# Fitting a nanobody to a bacterial 2'-5' RNA ligase

A protein surface that mixes nonpolar side chains, charges and exposed backbone poses a double problem: a binder must cover the greasy parts while giving buried polar groups partners to replace water. Here that surface belongs to a 2'-5' RNA ligase from an unclassified Chryseobacterium, and the binder is a nanobody. All structures and effects on binding described here come from computational prediction, not from experiments.

Target sequence, possibly a single domain: MREFTEKDLYELAEKIEEFKAKNSQAIKQPHITIGYQGDIESTNYANQIANRLTESGNNIESIILFSSGNAEDHYSISSAPDNSILVEIFSEK

Starting nanobody: QVQLVESGGGLVQAGGSLRLSCAASGSTSSINSMGWYRQAPGKQRELVAVITSSGSTFYADSVEGRSTISSDNAKNTVYLQLSSLKPEDTAVYYCNAGAPRDGGYLPIQPYWGQGTQVTVSS

The predicted pose of the binder on its target:
Amino acid sequence: MREFTEKDLYELAEKIEEFKAKNSQAIKQPHITIGYQGDIESTNYANQIANRLTESGNNIESIILFSSGNAEDHYSISSAPDNSILVEIFSEK
Amino acid sequence: QVQLVESGGGLVQAGGSLRLSCAASGSTSSINSMGWYRQAPGKQRELVAVITSSGSTFYADSVEGRSTISSDNAKNTVYLQLSSLKPEDTAVYYCNAGAPRDGGYLPIQPYWGQGTQVTVSS
């Protein structure tokens, strides 16, 4: 099972702030939406991310997404239809 | 614990419409999203639509423009309206709920219903 480390948290936080800065017109909501695949491994990884972001003071709204992820990346950052940040977590395989 | 019961499936002609219902019971105050997924024979389960407790909706590209997800909070029920049905929409449709972060602080735990069969005839 994947482990979400302190290094991963710093990298994710930096990516979120960079995305907000580049997409200020599209991101209007302060919460973060987490999308994940409903398998046990992806749910566990998503829970780790959600817990760390909540500890950092973020409001988290979550959804379940089934998608084929890029094997090189664990997640992607984009905008959700509600104009929040979407962190989509890809399955490990 | 959350329990989900789907209904509304059945046989329908191509071009027709169906409304699927998913009723939640148990610890329903903890649910932050509900959604519909489907699985055709020999294929992976795929997203159809999700609605969150804030009212945000997400749709798969394959059903965009032909589906509407909505909720009735008083009944803890989520609906999926499917229209312009095609034989390719034939699948078992599953209700899903994301039960979050209250109390136990497990922000994401999936609950699944038993599924309801939708069959679209040509």

Residues are numbered sequentially along each chain, not by an antibody scheme. Of the nanobody's binding loops, CDR1 meets target Ser62, CDR2 lies by target Glu61, Ile63 and Asp82, and CDR3 reaches the target helix bearing Asn47. The framework covers target Ile64 and Phe66. Each step starts from the baseline, the best design so far, and is compared with it.

## CDR3 and the target helix

What does p.Tyr105Pro do to the complex?

It is predicted to stabilize the complex and enters the baseline. Binder Tyr105 rests against target Thr54, whereas proline makes no steady target contact. The contacts do not explain the gain, though proline's rigid ring may favor a useful loop shape.

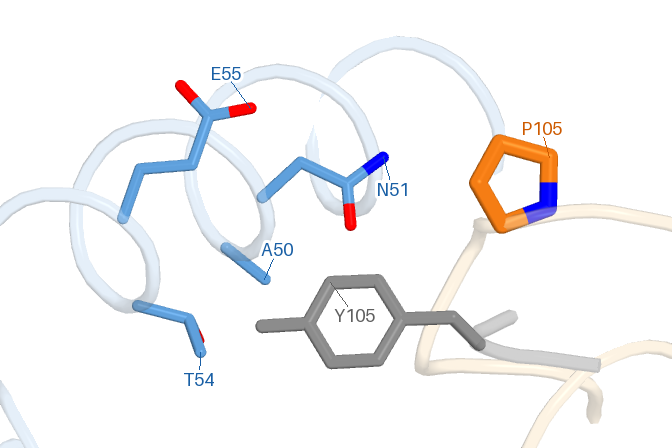
Close-up of p.Tyr105Pro, with the old side chain gray, the new one orange, and target Ala50, Asn51, Thr54 and Glu55 blue. Here and below, any dashes link polar atoms that lie close in one sampled model; the description keeps to bonds found in a majority of the models.

How does p.Pro107Ile fare in the same loop?

Predicted affinity is higher, and the substitution is kept. Proline lies against target Asn47 and Asn51, which isoleucine only grazes. Closer packing is therefore an unlikely cause; the backbone here may benefit from more freedom.

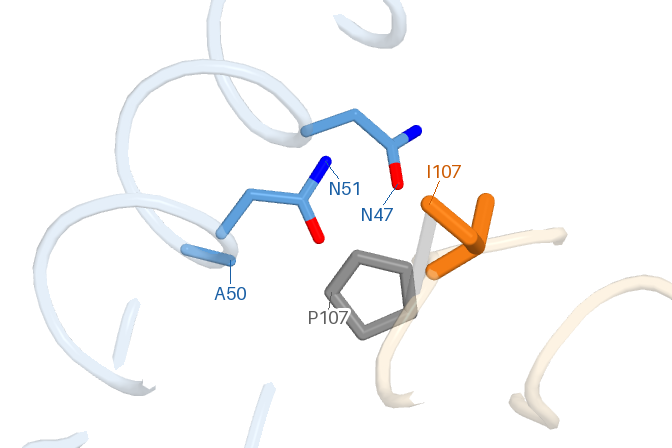
The p.Pro107Ile substitution beside target Asn47, Ala50 and Asn51.

## The acidic patch and the helix

What follows from p.Ser56Arg in CDR2?

The design is predicted to bind far worse, so serine stays. Binder Ser56 hydrogen-bonds to target Asp82. Arginine instead forms salt bridges with target Glu61 and Asp82 and a hydrogen bond to His31. These attractive-looking contacts do not explain the loss, but confining a long, charged side chain may cost more than they return.

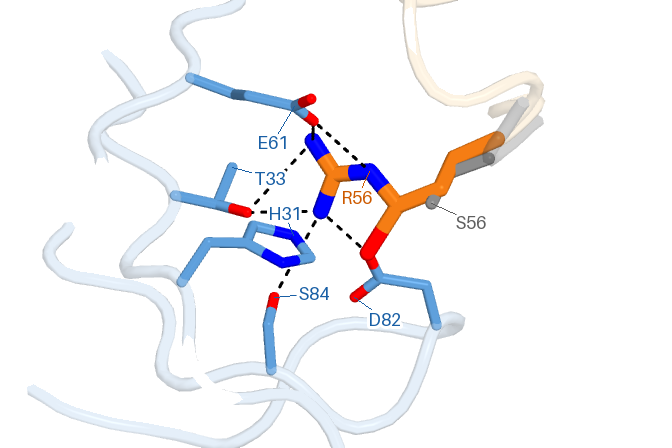
The p.Ser56Arg substitution near target His31, Glu61 and Asp82.

What happens with p.Ser56Arg + p.Ile107Glu?

This pair is expected to give a much weaker binder and is dropped. It replaces the serine bonded to target Asp82 and the isoleucine skimming target Asn47 and Asn51. The resulting complex cannot be modelled reliably, leaving the new contacts unknown.

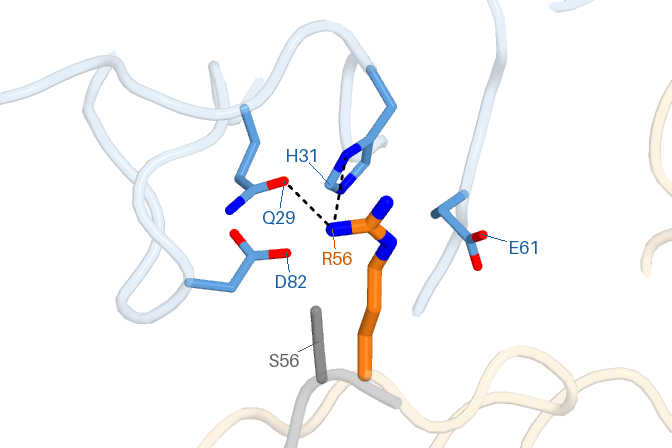
The p.Ser56Arg substitution with target Gln29, His31, Glu61 and Asp82.

How does p.Ser56Arg + p.Ile108Arg compare with the baseline?

Predicted affinity is far lower, and neither substitution is kept. Binder Ile108 nestles among target Tyr36, Ala46, Asn47, Ala50 and Ser62, between helix and strand. That partly nonpolar niche seems ill suited to arginine, but the new arrangement is uncertain, and p.Ser56Arg could account for the loss alone.

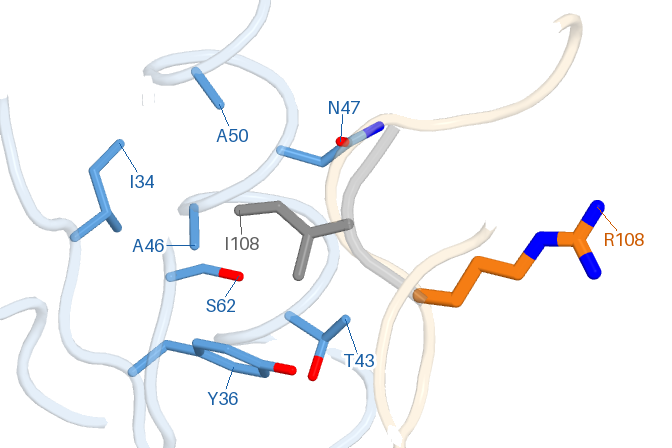
The p.Ile108Arg substitution among target Tyr36, Ala46, Asn47, Ala50 and Ser62.

## Around the target strand

What is the effect of p.Thr52Ser in CDR2?

It is predicted to destabilize the complex greatly, so threonine remains. Serine keeps the hydrogen bond to target Glu61 but loses the packing against it, and the backbone of binder Ser54 also lets go of that glutamate. New contacts with target Ile63 and Thr33 do not compensate. Threonine's methyl group may hold this polar network in place.

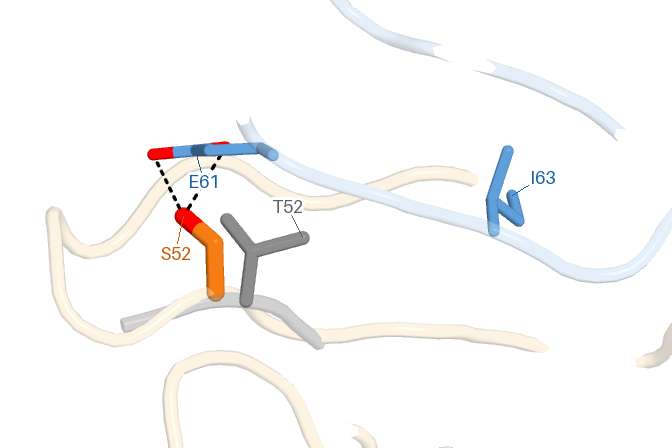
The p.Thr52Ser substitution beside target Glu61 and Ile63.

Where does p.Phe58Ile, also in CDR2, leave the design?

It is expected to be a weaker binder and is set aside. Phenylalanine spans target Ile63 and Pro81, while isoleucine reaches only Pro81. Binder Thr52 and Ser54 also lose their hydrogen bonds to target Glu61, suggesting that the ring helps position the loop.

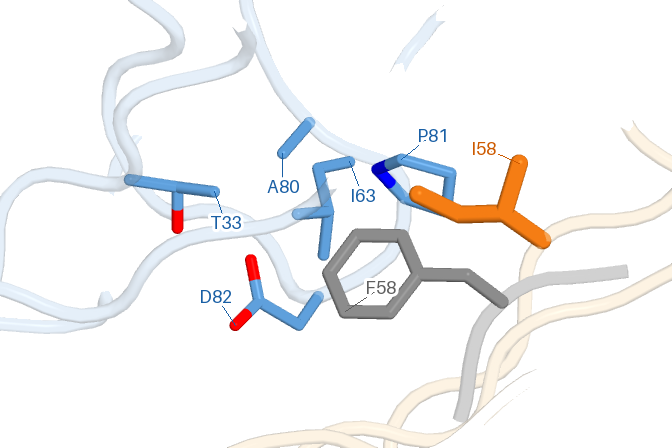
The p.Phe58Ile substitution near target Ile63, Pro81 and Asp82.

What comes of p.Phe58Tyr + p.Pro110Lys?

The variant is predicted to bind much worse, and the baseline stands. One substitution adds a hydroxyl to the ring lying on target Ile63 and Pro81. The other puts a charge where a CDR3 proline brushes target Tyr36, Thr43 and Ile64. No dependable structure emerges, and neither substitution can be singled out.

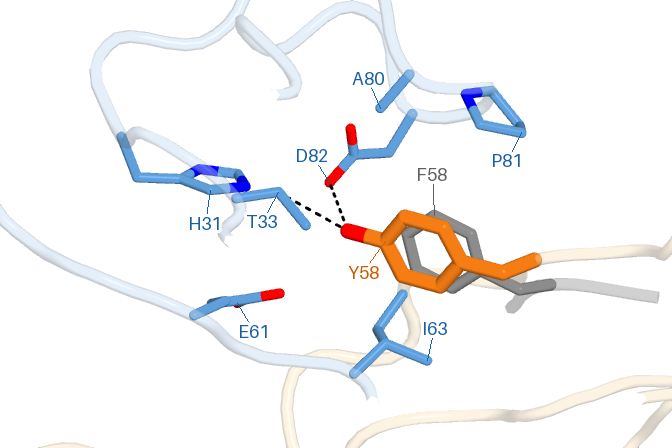
The p.Phe58Tyr substitution with target Thr33, Ile63 and Pro81.

## The helix face and the neighboring strand

What does p.Ile107Glu do on its own?

Predicted affinity is much lower, so isoleucine is retained. Of the light contacts with target Asn47 and Asn51, only the former survives, although binder Leu106 now meets Asn51. These small changes explain little; a charge with no complementary partner may be the cost.

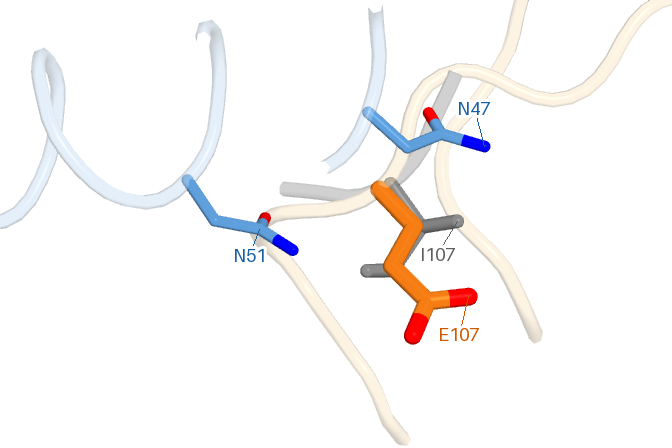
The p.Ile107Glu substitution beside target Asn47 and Asn51.

How does the complex respond to p.Ile108Val?

This step is predicted to destabilize it and is not carried forward. Valine preserves contact with target Tyr36 and Ser62, and its backbone still bonds to Asn47, but packing against Ala46, Asn47 and Ala50 disappears. Although binder Pro110 settles onto target Ile64, the shorter side chain probably underfills the niche.

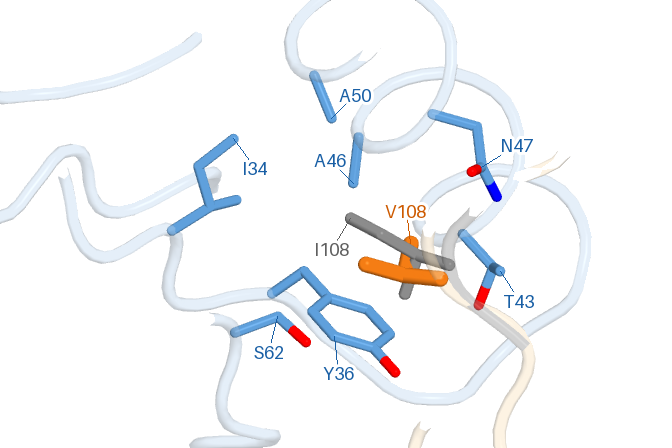
The p.Ile108Val substitution among target Tyr36, Ala46, Ala50 and Ser62.

What results from p.Ser33Asn + p.Leu106Tyr, in CDR1 and CDR3?

The design is predicted to bind better and becomes the baseline. Binder Asn33 keeps serine's hydrogen bond to the backbone of target Ser62 and also bonds to its side chain. Binder Tyr106 leans on target Asn47, which leucine hardly reaches, and the backbone of binder Pro105 gains a hydrogen bond to target Asn51. Either substitution, or both, could be responsible.

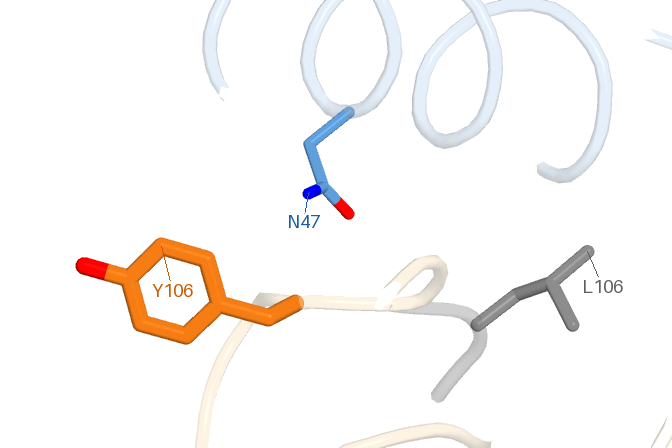
The p.Leu106Tyr substitution beside target Asn47, with the old binder laid onto the new pose.

## The acidic patch and target Asn47

How does p.Ser56Arg behave in this baseline?

A far weaker binder is expected, and serine stays. Arginine trades the hydrogen bond to target Asp82 for a salt bridge and reaches target Gln29 and His31. Meanwhile, binder Ile108 loses contact with target Ala46 and Ala50, so accommodating arginine may disturb distant packing.

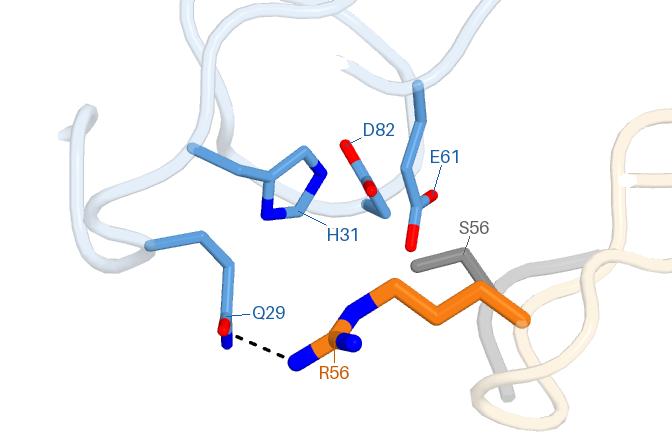
The p.Ser56Arg substitution amid target Gln29, His31, Glu61 and Asp82.

And what of p.Ser56Arg + p.Tyr106Leu?

Together they are predicted to destabilize the complex severely, and both are discarded. Arginine's salt bridge now goes to target Glu61, and leucine only skims target Asn47. Binder Asn33, Thr52 and Pro105 lose hydrogen bonds to target Ser62, Glu61 and Asn51, respectively. Because arginine alone is so costly, leucine's share is unclear.

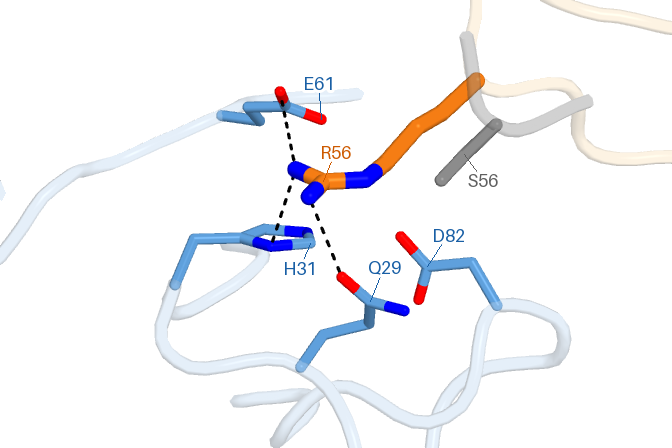
The p.Ser56Arg substitution alongside target Gln29, His31, Glu61 and Asp82.

## CDR3 near target Asn51

What changes with p.Pro105Ser?

Predicted affinity is far lower, so proline is kept. The backbone hydrogen bond to target Asn51 gives way to a faint contact, and the nanobody shifts. Binder Asn33 and Tyr37 move their hydrogen bonds along the target backbone, from Ser62 and Ile64 to Ile63 and Leu65. A more flexible loop may permit this slippage.

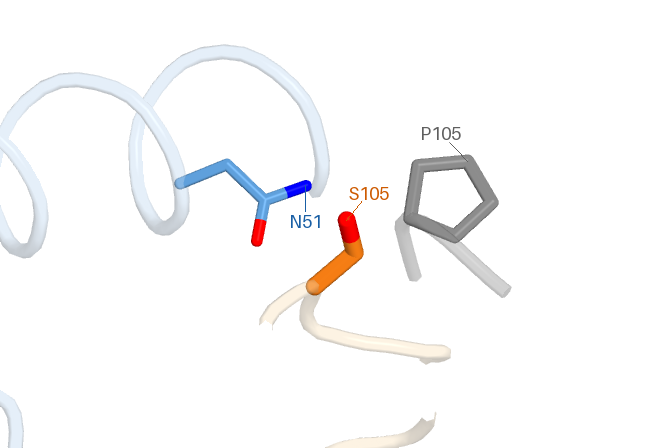
The p.Pro105Ser substitution beside target Asn51.

How does p.Pro105Arg fare?

It is predicted to bind worse than the baseline and is not adopted. Arginine lies against target Asn51 without the backbone hydrogen bond, and the nanobody again slides along the strand. Proline's advantage over tyrosine, serine and arginine suggests that backbone shape matters most here.

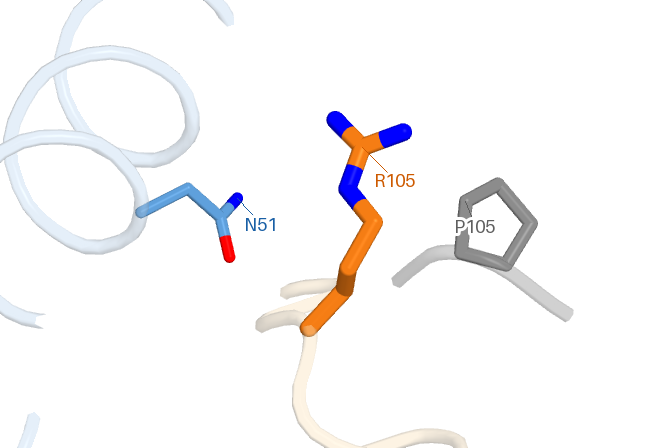
The p.Pro105Arg substitution near target Asn51, with the old binder superimposed on the new pose.

What does p.Ile107Glu do with binder Tyr106 next door?

The result is expected to be a much weaker binder, leaving the baseline unchanged. In that baseline, binder Ile107 touches target Ala50 and bonds through its backbone to Asn47; glutamate merely rests against Asn47. Binder Tyr106 and Ile108 also lose helix packing, consistent with a charge unsettling this stretch.

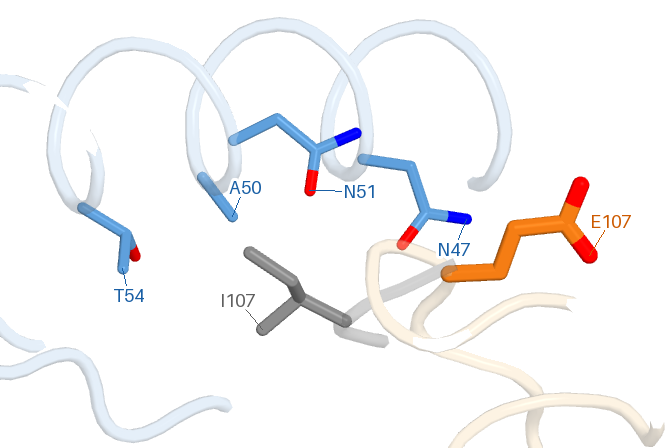
The p.Ile107Glu substitution with target Asn47, Ala50, Asn51 and Thr54.

## CDR2 near target Pro81

What is the effect of p.Phe58Ile on the current baseline?

It is predicted to destabilize the complex greatly, so phenylalanine stays. The ring contacts target Ile63, Pro81 and Asp82, whereas isoleucine retains only Pro81. The nanobody shifts, and its Asn33 and Tyr37 lose their hydrogen bonds to target Ser62 and Ile64. The ring again appears to act as a brace.

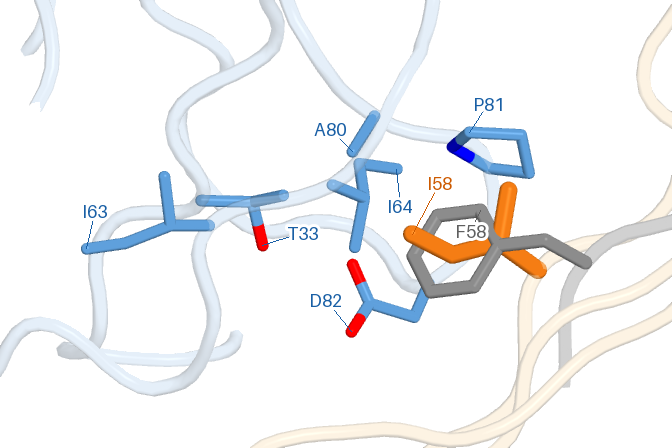
The p.Phe58Ile substitution near target Ile63, Ile64, Pro81 and Asp82.

## The whole interface

The best design carries p.Ser33Asn + p.Tyr105Pro + p.Leu106Tyr + p.Pro107Ile. It is predicted to bind far better than the starting nanobody, with moderate confidence in the modelled interface.

Final nanobody: QVQLVESGGGLVQAGGSLRLSCAASGSTSSINNMGWYRQAPGKQRELVAVITSSGSTFYADSVEGRSTISSDNAKNTVYLQLSSLKPEDTAVYYCNAGAPRDGGPYIIQPYWGQGTQVTVSS

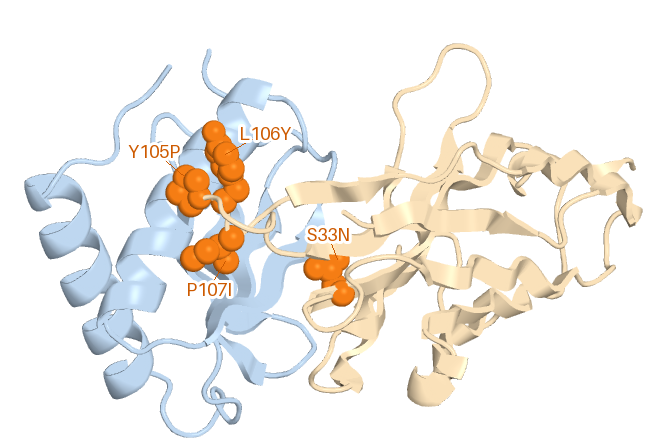
The whole final complex, with the target pale blue, the binder pale orange and side chains that differ from the start as orange spheres.

Along the target helix, the predictions favor a CDR3 with rigid Pro105, nonpolar Ile107, and Ile108 long enough to reach target Ala46 and Ala50. Binder Tyr106 and Asn33 are favored as a pair, offering a ring to target Asn47 and hydrogen bonds to target Ser62.

In CDR2, they favor small hydroxyl-bearing residues facing the acids, with binder Thr52 and Ser54 at target Glu61 and binder Ser56 at target Asp82. The binder's aromatic Phe58 bridges target Ile63 and Pro81. Framework Tyr37, Arg45 and Trp112 cover target Ile64 and Phe66, though these, like binder Ser54, are never varied.

The predictions argue against arginine at binder position 56 despite its salt bridges, glutamate at 107, replacing proline at 105, and smaller side chains at 52, 58 or 108. Overall, they favor snug packing and well-placed neutral hydrogen bonding groups over added charge.